Engineer: The target is antibiotic biosynthesis monooxygenase: MQHVLIIHEVADYEAWKKVFDAASGIRREAGERSYQVLRYASDPNRIVHFSVWTSHAAAREFFESPRLVAIRQEAGVKAPDFIYLDELEHGTL

The starting nanobody, numbered sequentially like the target, is: QVQLQESGGGLVQAGSSLRLACAATGSTSSIDAMGWYRQAPGKQRGMVAIIDDDGSSVYADSVKGRFTISRDNAKNTVYLQMNSLKPEDTATYYCHALVFRALRSPSAPWAYWGQGTQVTVSS

Modelled complex:
Amino acid sequence: MQHVLIIHEVADYEAWKKVFDAASGIRREAGERSYQVLRYASDPNRIVHFSVWTSHAAAREFFESPRLVAIRQEAGVKAPDFIYLDELEHGTL
Amino acid sequence: QVQLQESGGGLVQAGSSLRLACAATGSTSSIDAMGWYRQAPGKQRGMVAIIDDDGSSVYADSVKGRFTISRDNAKNTVYLQMNSLKPEDTATYYCHALVFRALRSPSAPWAYWGQGTQVTVSS
Repeated sequence: MQHVLIIHEVADYEAWKKVFDAASGIRREAGERSYQVLRYASDPNRIVHFSVWTSHAAAREFFESPRLVAIRQEAGVKAPDFIYLDELEHGTL
Repeated sequence: QVQLQESGGGLVQAGSSLRLACAATGSTSSIDAMGWYRQAPGKQRGMVAIIDDDGSSVYADSVKGRFTISRDNAKNTVYLQMNSLKPEDTATYYCHALVFRALRSPSAPWAYWGQGTQVTVSS
């Protein structure tokens, strides 16, 4: 399972979320299979997008494309950090 | 293609109301959400209000309780009712439409903007 962790500030969560939800179709087409949206408990505008992708290459091509840079800027995203992860284990207790 | 036409801007005194309208023409079935953004001199363009095609709306904190976004689906028009206007509401107001559901190519636009309408609130 290939995971992507994106951490960024948003200027206004609700504005960002409208754009994020509207873009769900293009994320699915690009290779995103599932996701969680989380926030820092200590900073409500610091948002985490944790997702499962078909591959890191597909995710990198999508998120780091010039088009996505422009979309994030309009959505009010600041200082995005892209972290590409391989799952070692998951479980339920 | 979507075209957006704003109207209703102007110069008013503090405490007054204005109603902005944005009529959408063209491929309007492709619109996922519409809204209003504003930009004051020296500031970044910021969200004011967004309404999606099922009527769900969100507002910037600075305008909650004073501004209302609404949609007339028959006219493909969104409205921004602006009450209790303050000098800090002075800005160029831009209509905005998201069209993600209709993207077919890497170069296709994902959003459209109107040309903007000026709102000036004097004390």

Analyst: Every structure and outcome here is a computed prediction, not a laboratory measurement.

Engineer: Is the mutant with aspartate 53 to serine and phenylalanine 100 to leucine predicted to bind more strongly?

Analyst: No, it is predicted to bind more weakly. Asp53 in CDR2 has no stable contact, while Phe100 in CDR3 lies against the target's helical Val19, Ala22, Ala23, Ile26 and Ile71. Leucine may cover that hydrophobic patch less fully, but the mutant has no reliable pose and the mutations are not separated.

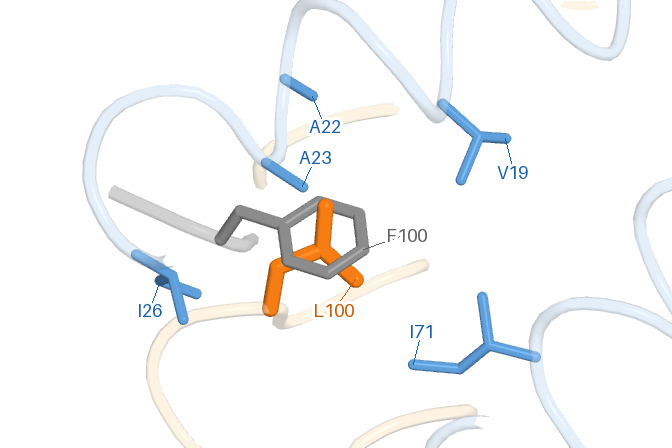
Phenylalanine 100 to leucine, with the old side chain gray, the new one orange, and target Val19, Ala22, Ala23, Ile26 and Ile71 blue. Each close-up shows one of several predicted models, with close polar atoms joined by dashes; the description keeps to bonds found in a majority of the models.

Engineer: In which direction does phenylalanine 100 to aspartate push binding?

Analyst: Sharply downward, in the prediction. The mutant cannot be placed confidently, but burying a small charged group in the ring's nonpolar site is probably costly.

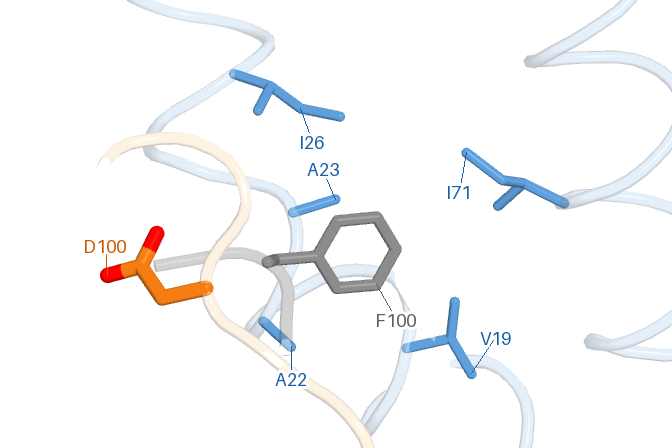
Phenylalanine 100 to aspartate, overlaid on the earlier pose, with target Val19, Ile26 and Ile71.

Engineer: What happens when the binder carries isoleucine 50 to valine?

Analyst: Predicted binding deteriorates. Ile50 in CDR2 rests on target Ala15 and Lys18. Valine is one carbon smaller and may leave a gap, though its position is uncertain.

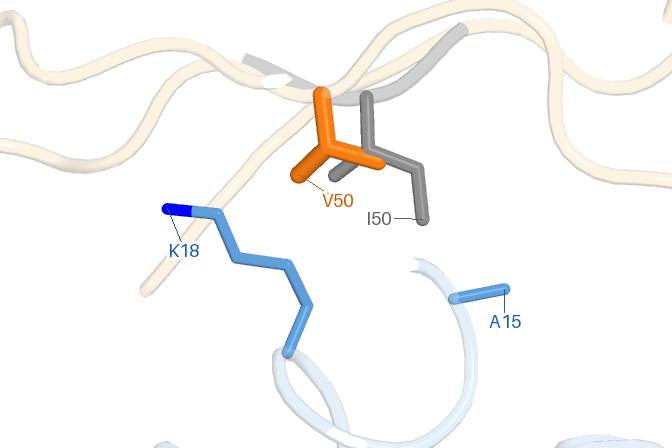
Isoleucine 50 to valine, beside target Ala15 and Lys18.

Engineer: Imagine the baseline with valine 58 to asparagine and histidine 96 to asparagine. How does affinity compare?

Analyst: Expected affinity is much lower. Val58 in CDR2 touches target Glu14 and Lys18, and His96 in CDR3 leans on and hydrogen-bonds to target Glu74. Asparagine is more polar than valine and shorter than histidine. Either difference could matter, and there is no dependable structure to consult.

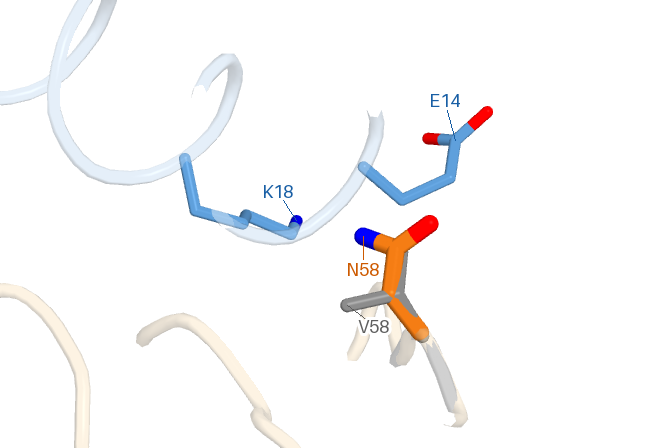
Valine 58 to asparagine, overlaid on the earlier pose, with target Glu14 and Lys18.

Engineer: Where, if anywhere, do serine 57 to alanine and alanine 111 to threonine move binding?

Analyst: Upward, by prediction, so this becomes the baseline. In CDR3, Ala111 only grazes target Glu74, whereas Thr111 hydrogen-bonds to it and sits against both it and target Ile71. Threonine's hydroxyl and methyl plausibly suit that mixed surface. Position 57 in CDR2 goes from no lasting contact to brushing target Lys18, and binder His96 loses its packing against Glu74. Neither mutation can be credited alone.

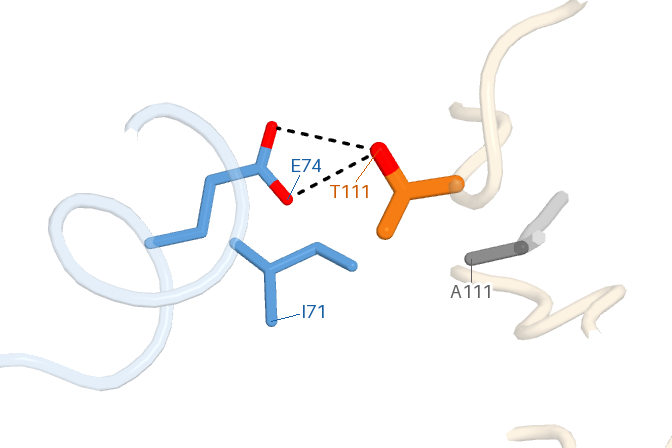
Alanine 111 to threonine, beside target Ile71 and Glu74.

Engineer: What does leucine 98 to tyrosine do to affinity?

Analyst: It lowers predicted affinity, so the baseline keeps leucine. Both side chains at this CDR3 position meet target Val19, and the contacts do not explain the drop.

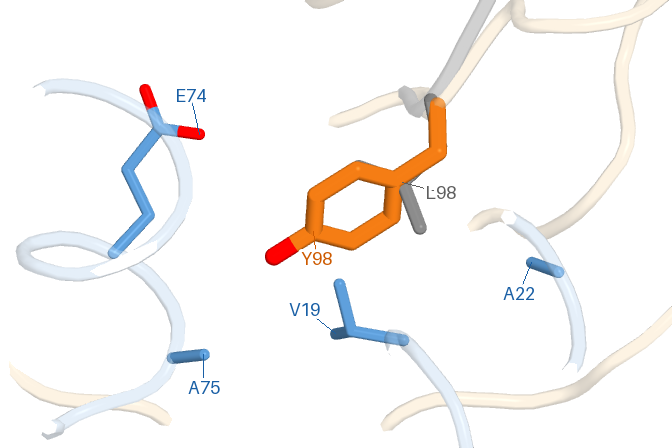
Leucine 98 to tyrosine, with target Val19, Ala22, Glu74 and Ala75.

Engineer: Is stronger binding expected from serine 56 to tryptophan with tryptophan 110 to leucine?

Analyst: No, far weaker binding is expected. Ser56 in CDR2 hydrogen-bonds to target Lys18 through backbone and side chain. Trp110 in CDR3 spans target Ile26, Phe62, Arg67, Leu68 and Ile71. No trustworthy pose emerges, and losing either the small hydroxyl or the broad ring could be responsible.

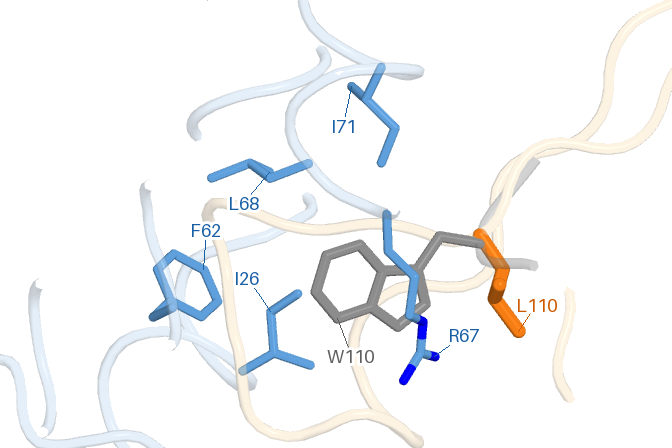
Tryptophan 110 to leucine, overlaid on the earlier pose, with target Ile26, Phe62, Arg67, Leu68 and Ile71.

Engineer: Which way do aspartate 52 to glycine and phenylalanine 100 to tyrosine push binding?

Analyst: Steeply downward, as modelled. Asp52 in CDR2 forms a salt bridge with target Lys18, which glycine cannot make. Tyrosine adds a hydroxyl where Phe100 meets the target's nonpolar Ala22, Ala23, Ile26 and Ile71. Both could hurt, but the mutant's arrangement is unresolved.

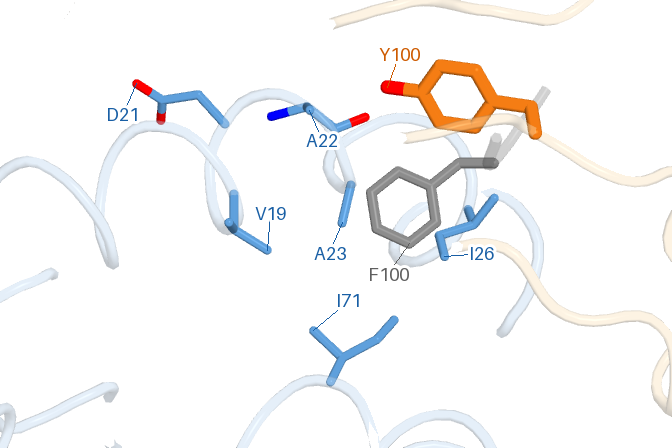
Phenylalanine 100 to tyrosine, overlaid on the earlier pose, with target Ala22, Ala23, Ile26 and Ile71.

Engineer: What happens with serine 56 to tyrosine and proline 106 to isoleucine?

Analyst: Computed binding deteriorates greatly. In the baseline, Ser56 bonds to target Lys18, and the backbone of Pro106 in CDR3 hydrogen-bonds to target Arg67. A bulky ring may crowd the lysine, or losing proline may loosen the loop. Without a credible pose, both remain guesses.

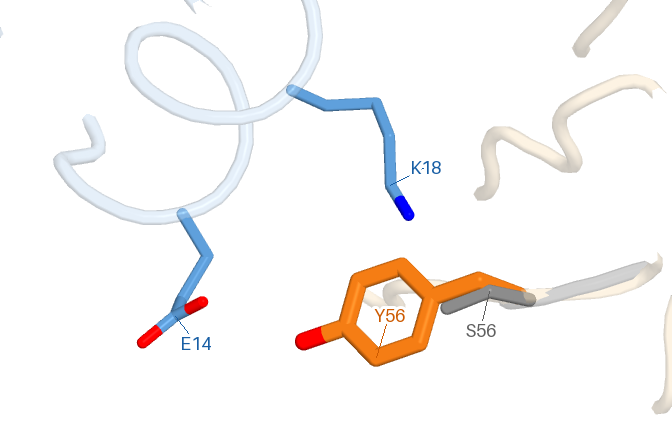
Serine 56 to tyrosine, overlaid on the earlier pose, with target Glu14 and Lys18.

Engineer: Suppose the only difference from the baseline is phenylalanine 100 to leucine. How does affinity compare?

Analyst: Predicted affinity is far lower, and this time the mutation is isolated. Leucine's placement is unclear, but being hydrophobic is apparently not enough. The target patch of Ala22, Ala23, Ile26 and Ile71 seems to need phenylalanine's larger, flat surface.

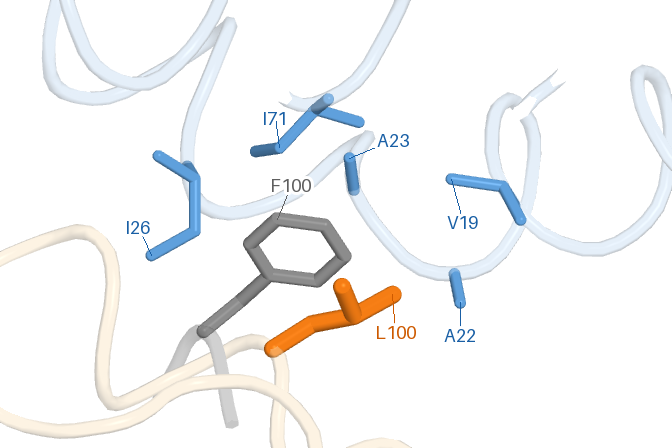
Phenylalanine 100 to leucine, with target Val19, Ala22, Ala23, Ile26 and Ile71.

Engineer: In what direction, if any, does aspartate 52 to threonine move binding?

Analyst: Far downward, in the prediction. Neutral threonine cannot keep the salt bridge to target Lys18, and the mutant has no convincing pose. That suggests the charge pair is an important anchor.

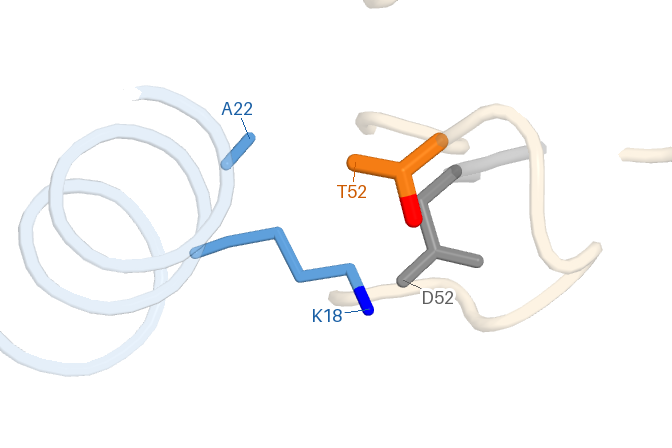
Aspartate 52 to threonine, beside target Lys18 and Ala22.

Engineer: What do alanine 33 to isoleucine and valine 58 to alanine do to affinity?

Analyst: They raise predicted affinity, and both join the baseline. Ala33 in CDR1 has no consistent contact, but the larger Ile33 reaches target Lys18, Val19 and Ala22. Ala58 keeps valine's contacts with target Glu14 and Lys18 and adds Ala15. Growing one side chain while trimming another may fit this helix better, though their shares are unknown. The gain comes despite binder Met47 leaving target Ala15, Trp110 leaving target Phe62, and Thr111 losing its hydrogen bond to target Glu74.

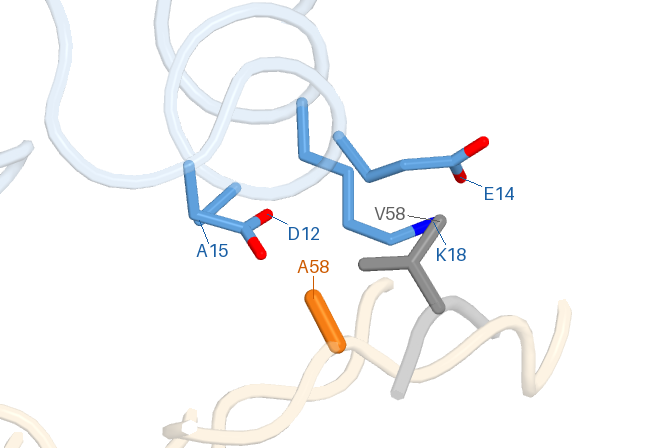
Valine 58 to alanine, with target Asp12, Glu14, Ala15 and Lys18.

Engineer: Is the mutant with tryptophan 110 to proline and threonine 111 to lysine predicted to bind more strongly?

Analyst: No, its modelled binding is much weaker. Trp110 covers target Ile26, Arg67 and Ile71, while proline makes no persistent contact. Lys111 stays against target Glu74 and adds a salt bridge. Other contacts shift both ways: at target Arg67, for instance, binder Pro106 gains a backbone hydrogen bond and Ala108 loses one. The missing ring is a plausible cause, but lysine may contribute.

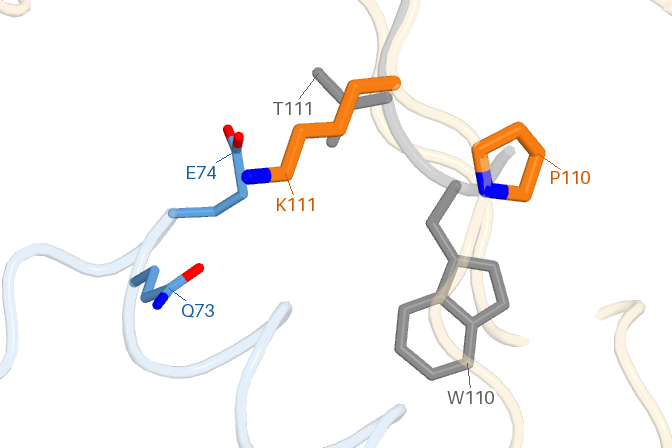
Tryptophan 110 to proline and threonine 111 to lysine, with the old binder overlaid on the new pose, near target Gln73 and Glu74.

Engineer: In which direction do proline 106 to glycine and threonine 111 to arginine push binding?

Analyst: Strongly downward, as computed. Position 106 only skims target Arg67 either way, and Arg111 replaces threonine's packing against target Glu74 with a salt bridge. Among other shifts, binder Arg104 pairs with target Glu29, but Leu98 leaves target Val19, Trp110 leaves target Ile26, and Ala108 loses its bond to target Arg67. The new charge pairs apparently cannot offset a disturbed CDR3, whichever mutation causes it.

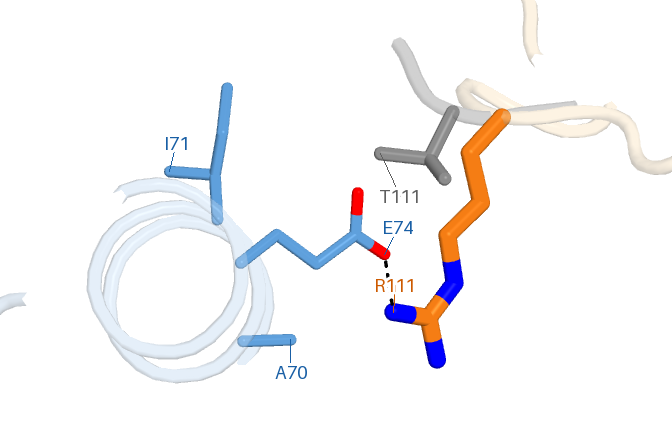
Threonine 111 to arginine, with target Ala70, Ile71 and Glu74.

Engineer: What happens when the binder carries alanine 57 to glutamine?

Analyst: Predicted binding deteriorates severely. Both residues have only marginal contact with target Lys18, but neighbouring Ser56 loses its backbone hydrogen bond to that lysine. The longer side chain may shift CDR2, though this hardly explains so large a drop.

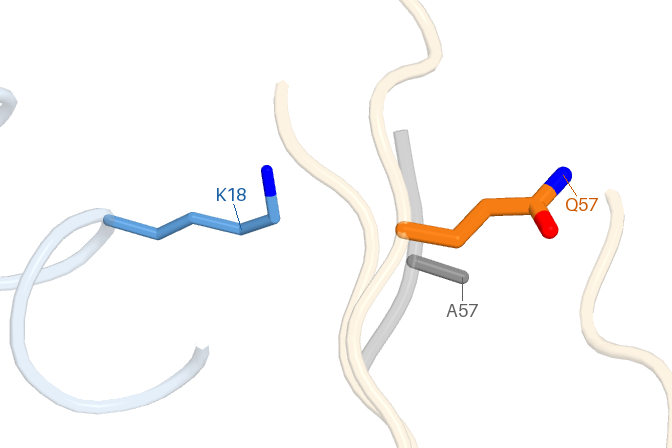
Alanine 57 to glutamine, beside target Lys18.

Engineer: Imagine the present baseline with just leucine 98 to tyrosine. How does affinity compare?

Analyst: Expected affinity is higher, and the mutation is kept. Tyr98 retains leucine's contact with target Val19 and adds a hydrogen bond to the backbone of target Ala75, while binder Trp110 regains target Phe62. The same mutation is unfavorable without Ile33 and Ala58, so that pair may seat the binder where the hydroxyl can reach a partner.

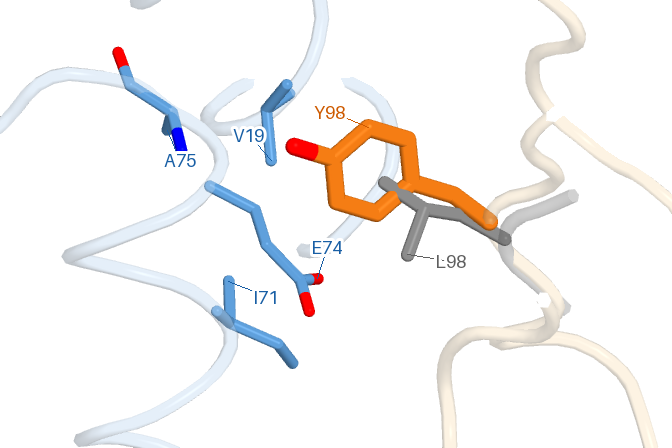
Leucine 98 to tyrosine, with target Val19, Ile71, Glu74 and Ala75.

Engineer: Which design is best overall?

Analyst: That last mutant: QVQLQESGGGLVQAGSSLRLACAATGSTSSIDIMGWYRQAPGKQRGMVAIIDDDGSAAYADSVKGRFTISRDNAKNTVYLQMNSLKPEDTATYYCHAYVFRALRSPSAPWTYWGQGTQVTVSS

It carries alanine 33 to isoleucine, serine 57 to alanine, valine 58 to alanine, leucine 98 to tyrosine and alanine 111 to threonine. It is predicted to bind far better than the start, with moderate confidence in the interface.

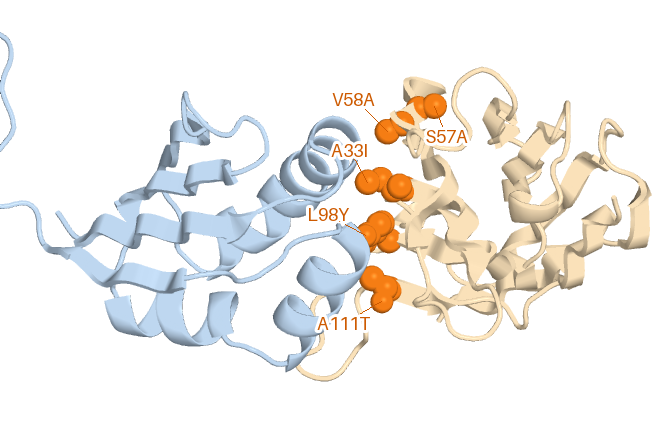
The final complex, with the target pale blue, the binder pale orange, and side chains that differ from the start as orange spheres.

Engineer: What does this target want from a binder?

Analyst: The predictions favor broad hydrophobic cover of its helices: Phe100 and probably Trp110 around target Ile26 and Ile71, and Ile50 against target Ala15. At target Lys18 they favor a negative charge from Asp52, alongside the small hydrogen-bonding Ser56. Ile33 with Ala58, and Ala57 with Thr111, are favored as pairs. Around target Glu74, the preferred design hydrogen-bonds through His96 and Thr111, and Tyr98 appears useful when it can reach the backbone of target Ala75.

They disfavor leucine or aspartate at binder position 100, a shorter side chain at 50, losing the charge at 52, and glutamine at 57. Bulky rings at 56, long positive side chains at 111, and replacing His96, Pro106 or Trp110 also look risky, though that evidence comes only from paired mutations.